Shaping a Minibinder for an IS982 Family Transposase

The target is a bacterial IS982 family transposase, or possibly one domain of it.

Target sequence: MHDTIADYIGYHTCLKHYLLFLREIAKSENPQDIYAINTFPVAVCDNIRINRSRIFQGEQWRGMITSKQRYFYGLKTHLMVTKAGHIVETFFTPGACHDVLGLRHFSFDLPHGSVIYADKAYSDYAMEDALHYAGITFKPLRKKNLKRQFPPWEVYLQHHYRKQVEVTNSLVTQLFPKSIHAVTASGFELKVYLFIIATNIKLRFRQ

The site is largely helical. It joins a stretch from Thr13 to Ile25 with another from Gly187 to Phe205, bordered by a loop bearing Pro177 and His181. The binder is a 72-residue protein with three helices.

Starting binder: MEELIKRIAKRRAKKMSPEEKEEFLKYVEGELEPLEKMLEEDDQEELTEDVKKAIRYFMKFLKELGEQIEKS

Backbone model:
């Protein structure tokens, strides 16, 4: 089944080659092959100002920040990071897209034996089983009502390694201006990609 | 970083198919132009120096990859 919302990543033909370069560097500097994924919203405007926005109008761009019970219009950014917090892969889905659907867009071009940690929004048994067959262990946090549960010591590790992606998310958003000015959706996406790239460079070359 | 960019651009060019190379060359100038404008027209409130550095490295990579493709 093809999900057209999950395939929306913006059209930046040459950027993909630079992201592949950054991915290979991050993978090479991650010898334990531990990764984490997360999603964060990137709003072009809040709900009360949508009528003044020139881009991302429409319900497909309207998302919910569940922890704050607030709506936004814009994109969800998906990140995969290494143990050290370096960004391996990134893409966007529309704000209305459920986080778990983003799993279909990750390449998972990772070494055999890799482990991926994620929050409970990424729970998908079929994907978990498919990755296992390919040699990749996927360990999303579990909601209490699910049959597949992890023992307490594994849950501790899940929370520990997920903190790395949360740190990286925070570093990316620290680079955002008060508002991201762009005339087109493509221009907005480019700027967000540049903030992500800058974070990756900053983390790698701090020394 | 610039030496790393050269090495990786060379490796990337070797892995690209002829179709990918042709597509890259077709679009690279159109993707460089907005980056150049961002650096020239920045009001300083929108882009930090870290972001500007990332833009410059990205542009160097695109130019280097284009050169490597044309050599092949």
């Amino acid at each position: 089944m093809h999900d057209t919302i999950a395939d929306y990543i913006g059209y930046h033909t040459c950027l993909k080659h630079y992201l592949l370069f950054l991915r290979e560097i991050a993978k090479s500097e991650n010898p334990q092959d531990i990764y984490a994924i997360n999603t964060f919203p990137v709003a072009v405007c809040d709900n009360i100002r949508i009528n003044r926005s020139r881009i991302f109008q429409g319900e497909q761009w309207r998302g919910m920040i569940t922890s704050k019970q607030r709506y936004f219009y814009g994109l969800k950014t998906h990140l995969m990071v290494t143990k050290a917090g370096h960004i391996v892969e990134t893409f966007f889905t529309p704000g209305a897209c459920h986080d778990v659907l983003g799993l279909r867009h990750f390449s998972f071009d990772l070494p055999h034996g890799s482990v991926i940690y994620a929050d409970k929004a990424y729970s998908d048994y079929a994907m978990e089983d498919a990755l296992h067959y390919a040699g990749i262990t996927f360990k999303p946090l579990r909601k209490k009502n699910l049959k597949r549960q992890f023992p307490p010591w594994e849950v501790y590790l899940q929370h520990h390694y997920r903190k790395q992606v949360e740190v990286t998310n925070s570093l990316v958003t620290q680079l955002f201006p008060k508002s991201i000015h762009a005339v087109t959706a493509s221009g907005f996406e480019l700027k967000v990609y540049l903030f992500i790239i800058a974070t990756n460079i900053k983390l790698r070359f701090r020394q | 970083m610039e030496e790393l960019i050269k090495r990786i651009a060379k490796r990337r060019a070797k892995k690209m198919s002829p179709e990918e190379k042709e597509e890259f060359l077709k679009y690279v100038e159109g993707e460089l132009e907005p980056l150049e404008k961002m650096l020239e027209e920045d009001d300083q409130e929108e882009l930090t120096e870290d972001v500007k550095k990332a833009i410059r490295y990205f542009m160097k990579f695109l130019k280097e990859l284009g050169e490597q493709i044309e050599k092949s």

Every structure and binding outcome here is a computer prediction, not a measurement. Each step mutates the incumbent, the best design so far, and is compared with it. Mutations are always in the binder.

1. Problem: Binder Pro34, in helix 2, rests on target Leu190, while loop residue Gln44 has no lasting contact. What do P34Y and Q44E do together? Solution: Predicted affinity rises, and both mutations enter the incumbent. Tyr34 touches target Tyr11 as well as Leu190, and Glu44 stays free. Replacing proline may steady the helix, but neither mutation is tested alone.

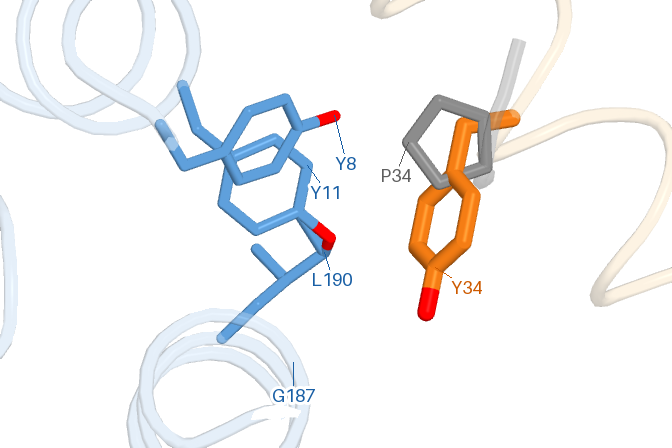
P34Y near target Tyr11 and Leu190, with the old side chain gray, the new one orange and target residues blue. Here and below, any dashes link polar atoms that lie close in one sampled model; the description keeps to bonds found in a majority of the models.

2. Problem: Binder Glu23, in helix 2, hydrogen-bonds to target Thr13, and Tyr57, in helix 3, lies against Ile201 and Phe205. How do E23D and Y57E fare? Solution: The variant is expected to be a much weaker binder. Asp23 loses Thr13, and Glu57 keeps only Ile201. A shorter reach and a charge beside nonpolar surface could each contribute.

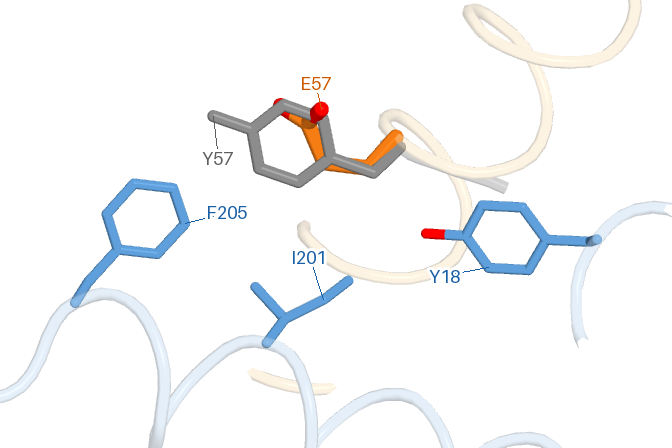
Y57E with target Tyr18, Ile201 and Phe205.

3. Problem: Binder Ile5, in helix 1, meets target Phe21, and loop residue Met16 meets His17. What follows from I5V with M16L? Solution: Predicted affinity falls sharply. Val5 only grazes Phe21, Leu16 retains His17, and the binder loses polar links to target Lys16 and Thr13. Thinner cover over Phe21 may matter, though the two mutations cannot be separated.

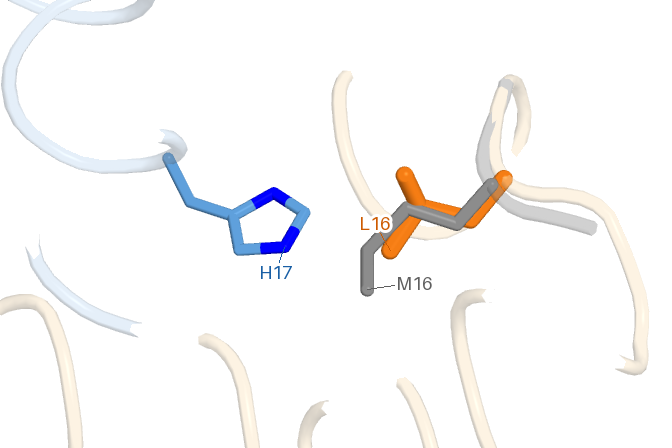
M16L beside target His17.

4. Problem: Binder Glu45, in the loop before helix 3, just brushes target Pro177. What does E45F bring? Solution: Predicted affinity is lower. Phe45 settles against target Lys191, while binder Glu46 loses its salt bridge to that lysine and its hydrogen bond to the His181 backbone. The ring seems to displace more useful interactions.

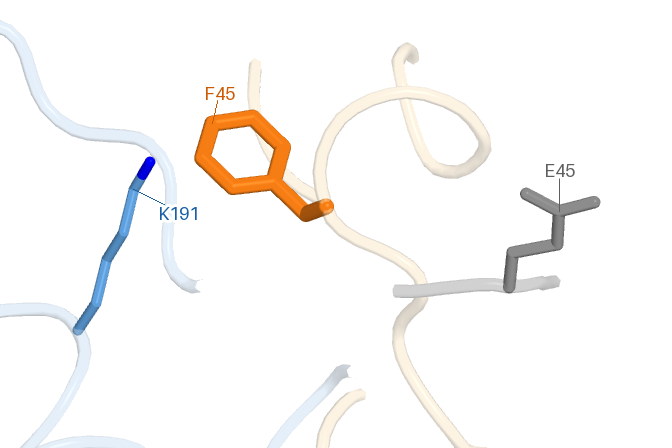
E45F at target Lys191, with the old binder laid onto the new pose.

5. Problem: Binder Phe24, in helix 2, covers target Cys14 and His17, and loop residue Thr48 scarcely reaches Leu175. What happens with F24Q and T48M? Solution: Predicted affinity drops steeply, and the binder can no longer be placed reliably. Exchanging an interface ring for a polar amide is a plausible cause, but Met48 may share responsibility.

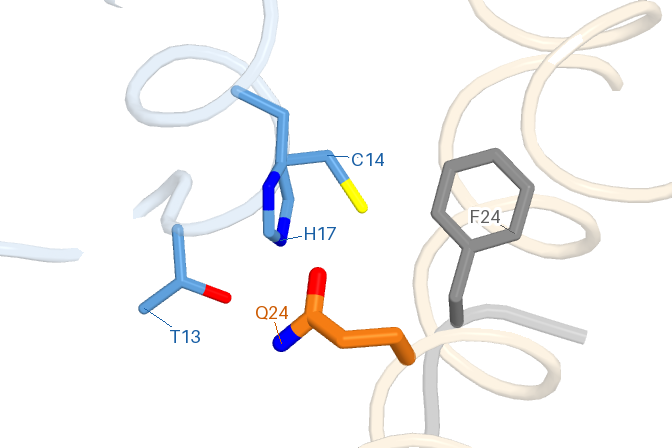
F24Q with target Thr13, Cys14 and His17.

6. Problem: Binder Ala54, in helix 3, sits against target Ile197 and Ala198. How does A54D change matters? Solution: A far weaker binder is expected, with no trustworthy bound arrangement. Aspartate probably forces extra bulk and an unpaired charge into a snug, nonpolar space.

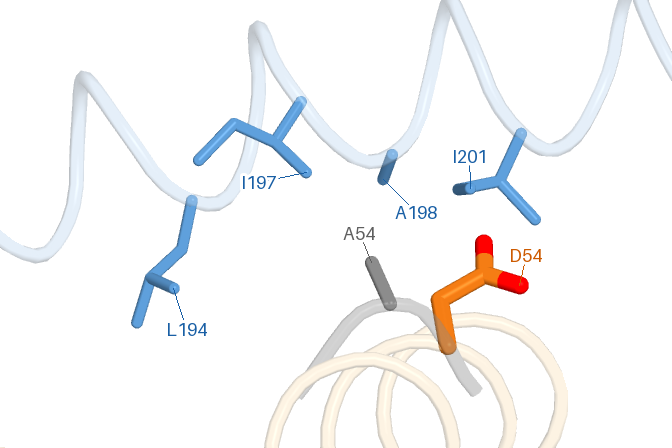
A54D, laid onto the earlier design's pose, among target Leu194, Ile197, Ala198 and Ile201.

7. Problem: Binder Tyr27, in helix 2, leans on target Gly10. What is the effect of Y27I? Solution: Predicted affinity falls. Ile27 touches target Thr13 and Cys14 instead. Those contacts do not explain the decline, although a side chain branched near the backbone may suit this helix less well.

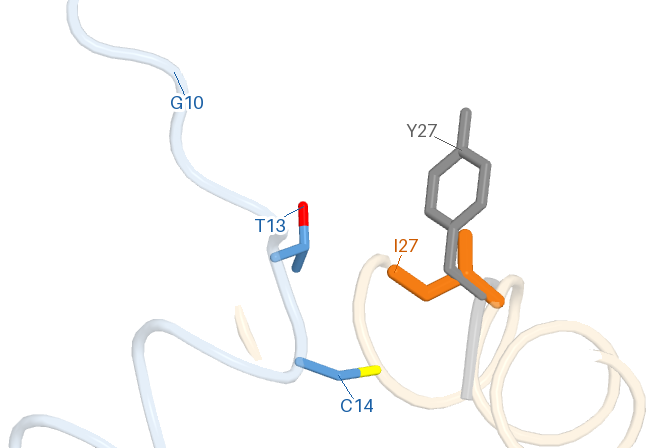
Y27I near target Gly10, Thr13 and Cys14.

8. Problem: Binder Phe58, in helix 3, nestles among target Cys14, Leu15, Tyr18 and Leu194. What does the hydroxyl added by F58Y do? Solution: This variant is expected to be a stronger binder and becomes the incumbent. Tyr58 still lies against Leu15 and Tyr18, and now hydrogen-bonds to the Leu15 backbone. That bond likely offsets the cost of burying a polar group and the lost contacts with Cys14 and Leu194.

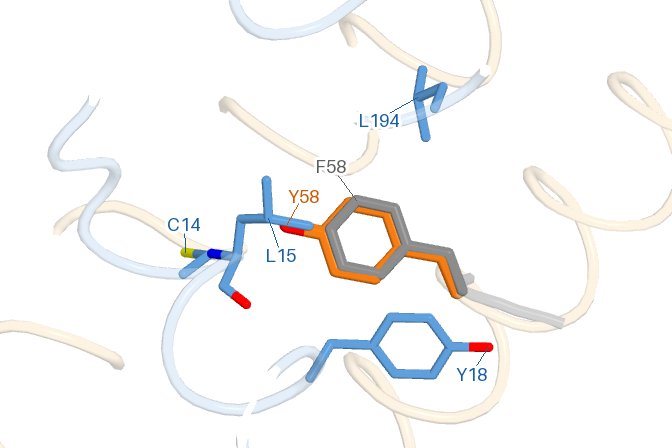
F58Y among target Cys14, Leu15, Tyr18 and Leu194.

9. Problem: Binder Glu31, in helix 2, touches target Cys14. Where does E31F lead? Solution: Predicted affinity is much lower. Phe31 reaches target Tyr11, Cys14 and Leu190, but binder Phe24 parts from His17 and Glu46 stops resting on Lys191. The ring may unsettle its neighbours by more than its new contacts repay.

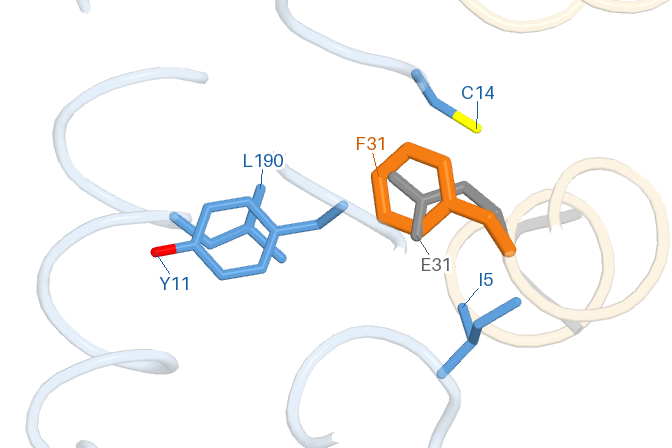
E31F with target Tyr11, Cys14 and Leu190.

10. Problem: Binder Phe61, in helix 3, spans target His17, Tyr18 and Phe21. How does F61L compare? Solution: Predicted affinity falls a long way. Leu61 retains only Phe21, the binder shifts, and its Arg12 and Met16 both lose His17. A broad, flat ring appears to be needed to seat the binder on this aromatic cluster.

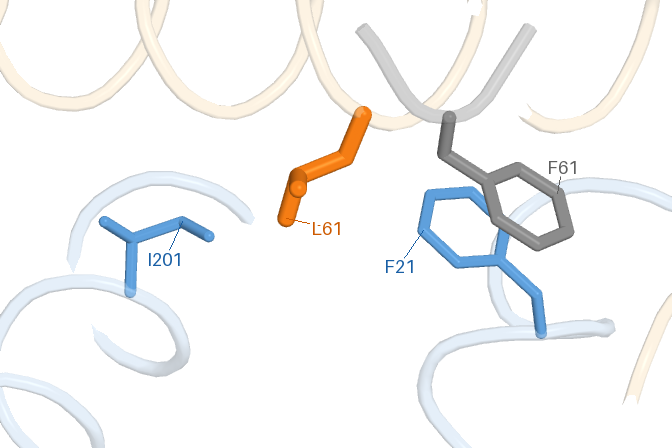
F61L near target Phe21 and Ile201, with the old binder laid onto the new pose.

11. Problem: Binder Leu35, in helix 2, lightly touches target Leu190 and Leu194. What comes of L35I? Solution: The result is expected to be a weaker binder. Ile35 skims only Leu190, and binder Phe61 loses target Phe21. Since the two isomers are equally nonpolar, branching probably alters how the helices fit together.

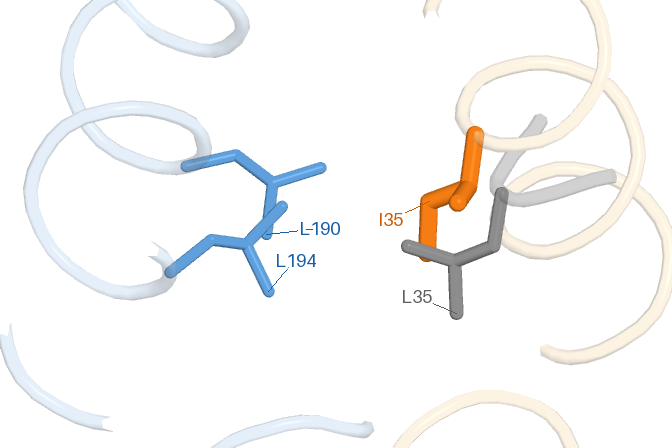
L35I beside target Leu190 and Leu194.

12. Problem: Binder Tyr34 rests on target Leu190. What does Y34R do? Solution: Predicted affinity is about the same, so tyrosine stays. Arg34 also lies on Leu190, presumably through its hydrocarbon stem. The position evidently needs no ring, which fits the idea that removing proline helps in step 1.

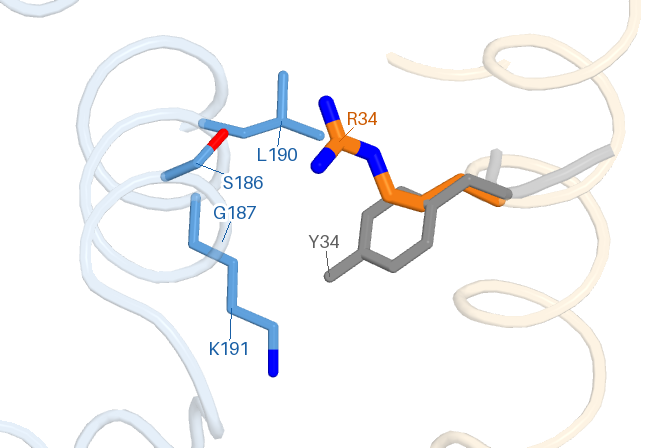
Y34R near target Gly187, Leu190 and Lys191.

13. Problem: Binder Leu47, in the loop before helix 3, makes glancing contact with target Phe195. What results from L47F? Solution: Predicted affinity hardly moves, and the incumbent stands. Phe47 lies against both Lys191 and Phe195. Extra contact from a loop may be worth little, perhaps because holding the ring in place has its own cost.

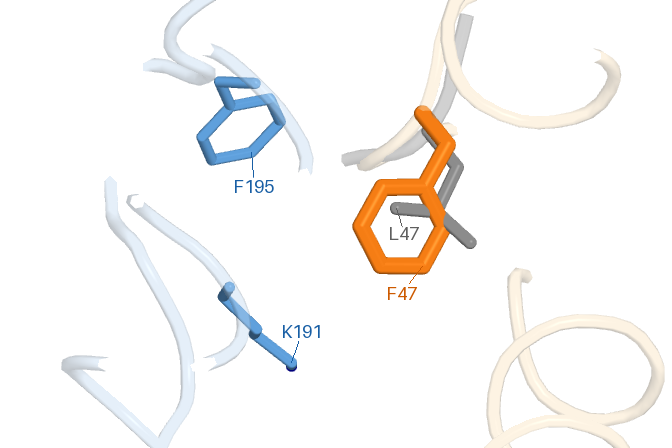
L47F with target Lys191 and Phe195.

14. Problem: Binder Met16 lies against target His17. How does M16S turn out? Solution: Predicted affinity is essentially unchanged, and methionine remains. Ser16 has no persistent target contact, so this touch on His17 seems dispensable. The loss in step 3 may therefore stem from Val5, or from something particular to leucine here.

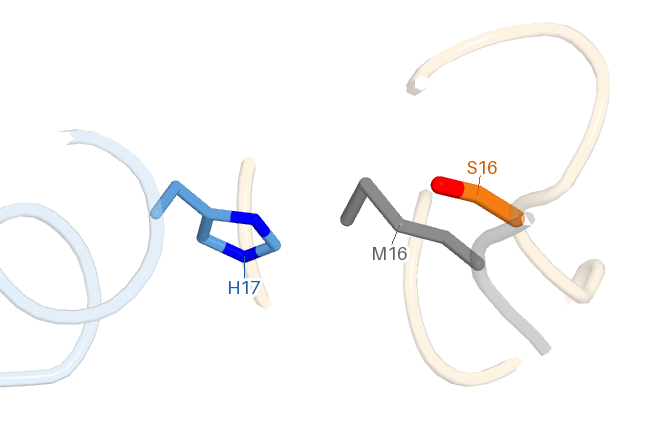
M16S beside target His17.

15. Problem: Binder Glu31 touches target Cys14, while Tyr58 meets Leu15 and Tyr18 and bonds to the Leu15 backbone. What do E31Y and Y58N do? Solution: A much weaker binder is expected. Tyr31 contacts Tyr11 and Cys14. Asn58 gives up Leu15, hydrogen-bonds to Tyr18 and touches Ile201, and the whole binder shifts. Either mutation could be responsible: a ring at 31 also fares poorly in step 9, and asparagine fills far less space than tyrosine.

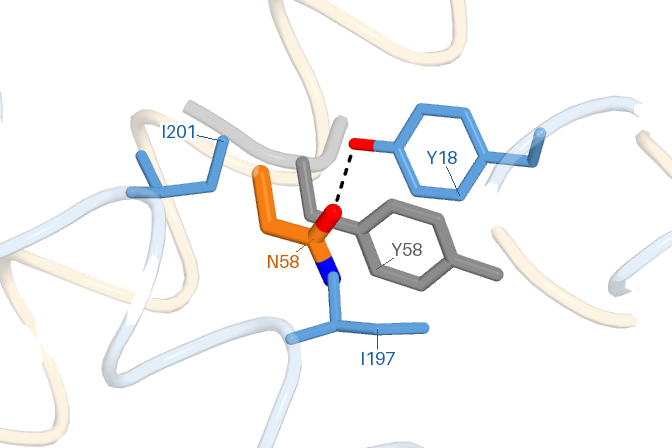
Y58N near target Tyr18, Ile197 and Ile201, with the old binder laid onto the new pose.

16. Problem: Binder Phe24 covers target Cys14 and His17, and Tyr27 now only brushes Thr13 and Cys14. What about F24Y with Y27R? Solution: Predicted affinity holds level, so neither mutation is kept. Tyr24 preserves the contacts of phenylalanine, and Arg27 grazes target Tyr11, Thr13 and Cys14. Retaining a ring at 24 probably preserves the fit, though opposing effects could cancel.

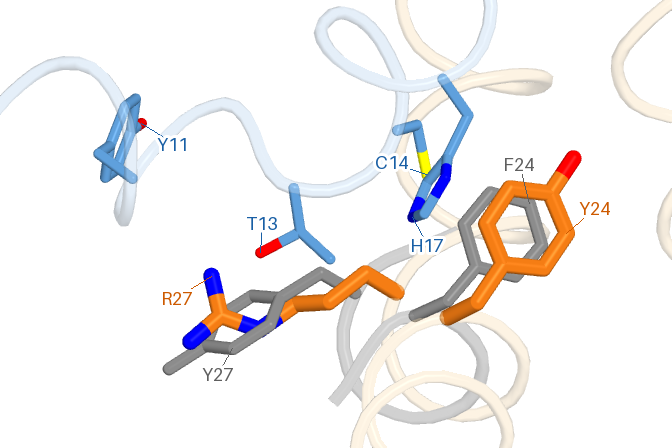
F24Y and Y27R with target Tyr11, Thr13, Cys14 and His17.

The best design overall comes from step 8 and carries P34Y, Q44E and F58Y. Its predicted affinity is far higher than that of the starting binder, and its interface is modelled with confidence.

Final binder: MEELIKRIAKRRAKKMSPEEKEEFLKYVEGELEYLEKMLEEDDEEELTEDVKKAIRYYMKFLKELGEQIEKS

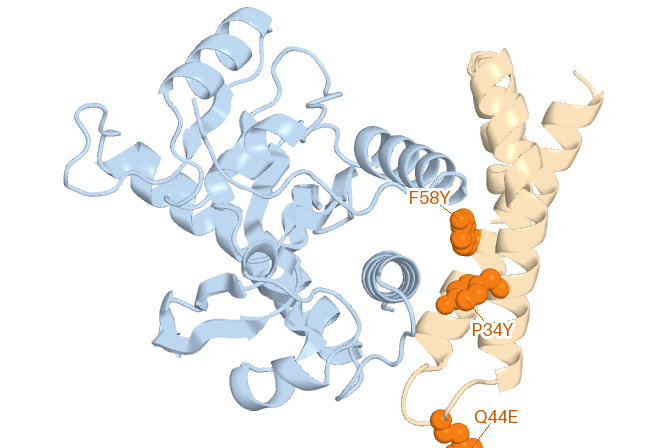
The final complex, with the target pale blue, the binder pale orange and side chains that differ from the start as orange spheres.

What does this target want? The predictions favor an interface carried by binder helix 3: small, nonpolar Ala54 against target Ile197 and Ala198, Tyr58 bonded to the Leu15 backbone, and Phe61 across His17, Tyr18 and Phe21. On helix 2 they favor glutamate over a ring at 31 and leucine over isoleucine at 35. Binder Glu46 seems best left free to pair with target Lys191. Paired mutations suggest, less firmly, keeping Ile5, Glu23, Tyr57 and an aromatic residue at 24.

There is more latitude at binder position 16 (methionine or serine), 34 (tyrosine or arginine) and 47 (leucine or phenylalanine). The predictions argue against aspartate at 54, leucine at 61, isoleucine at 27 and phenylalanine at 31 or 45, where added contact comes with losses nearby.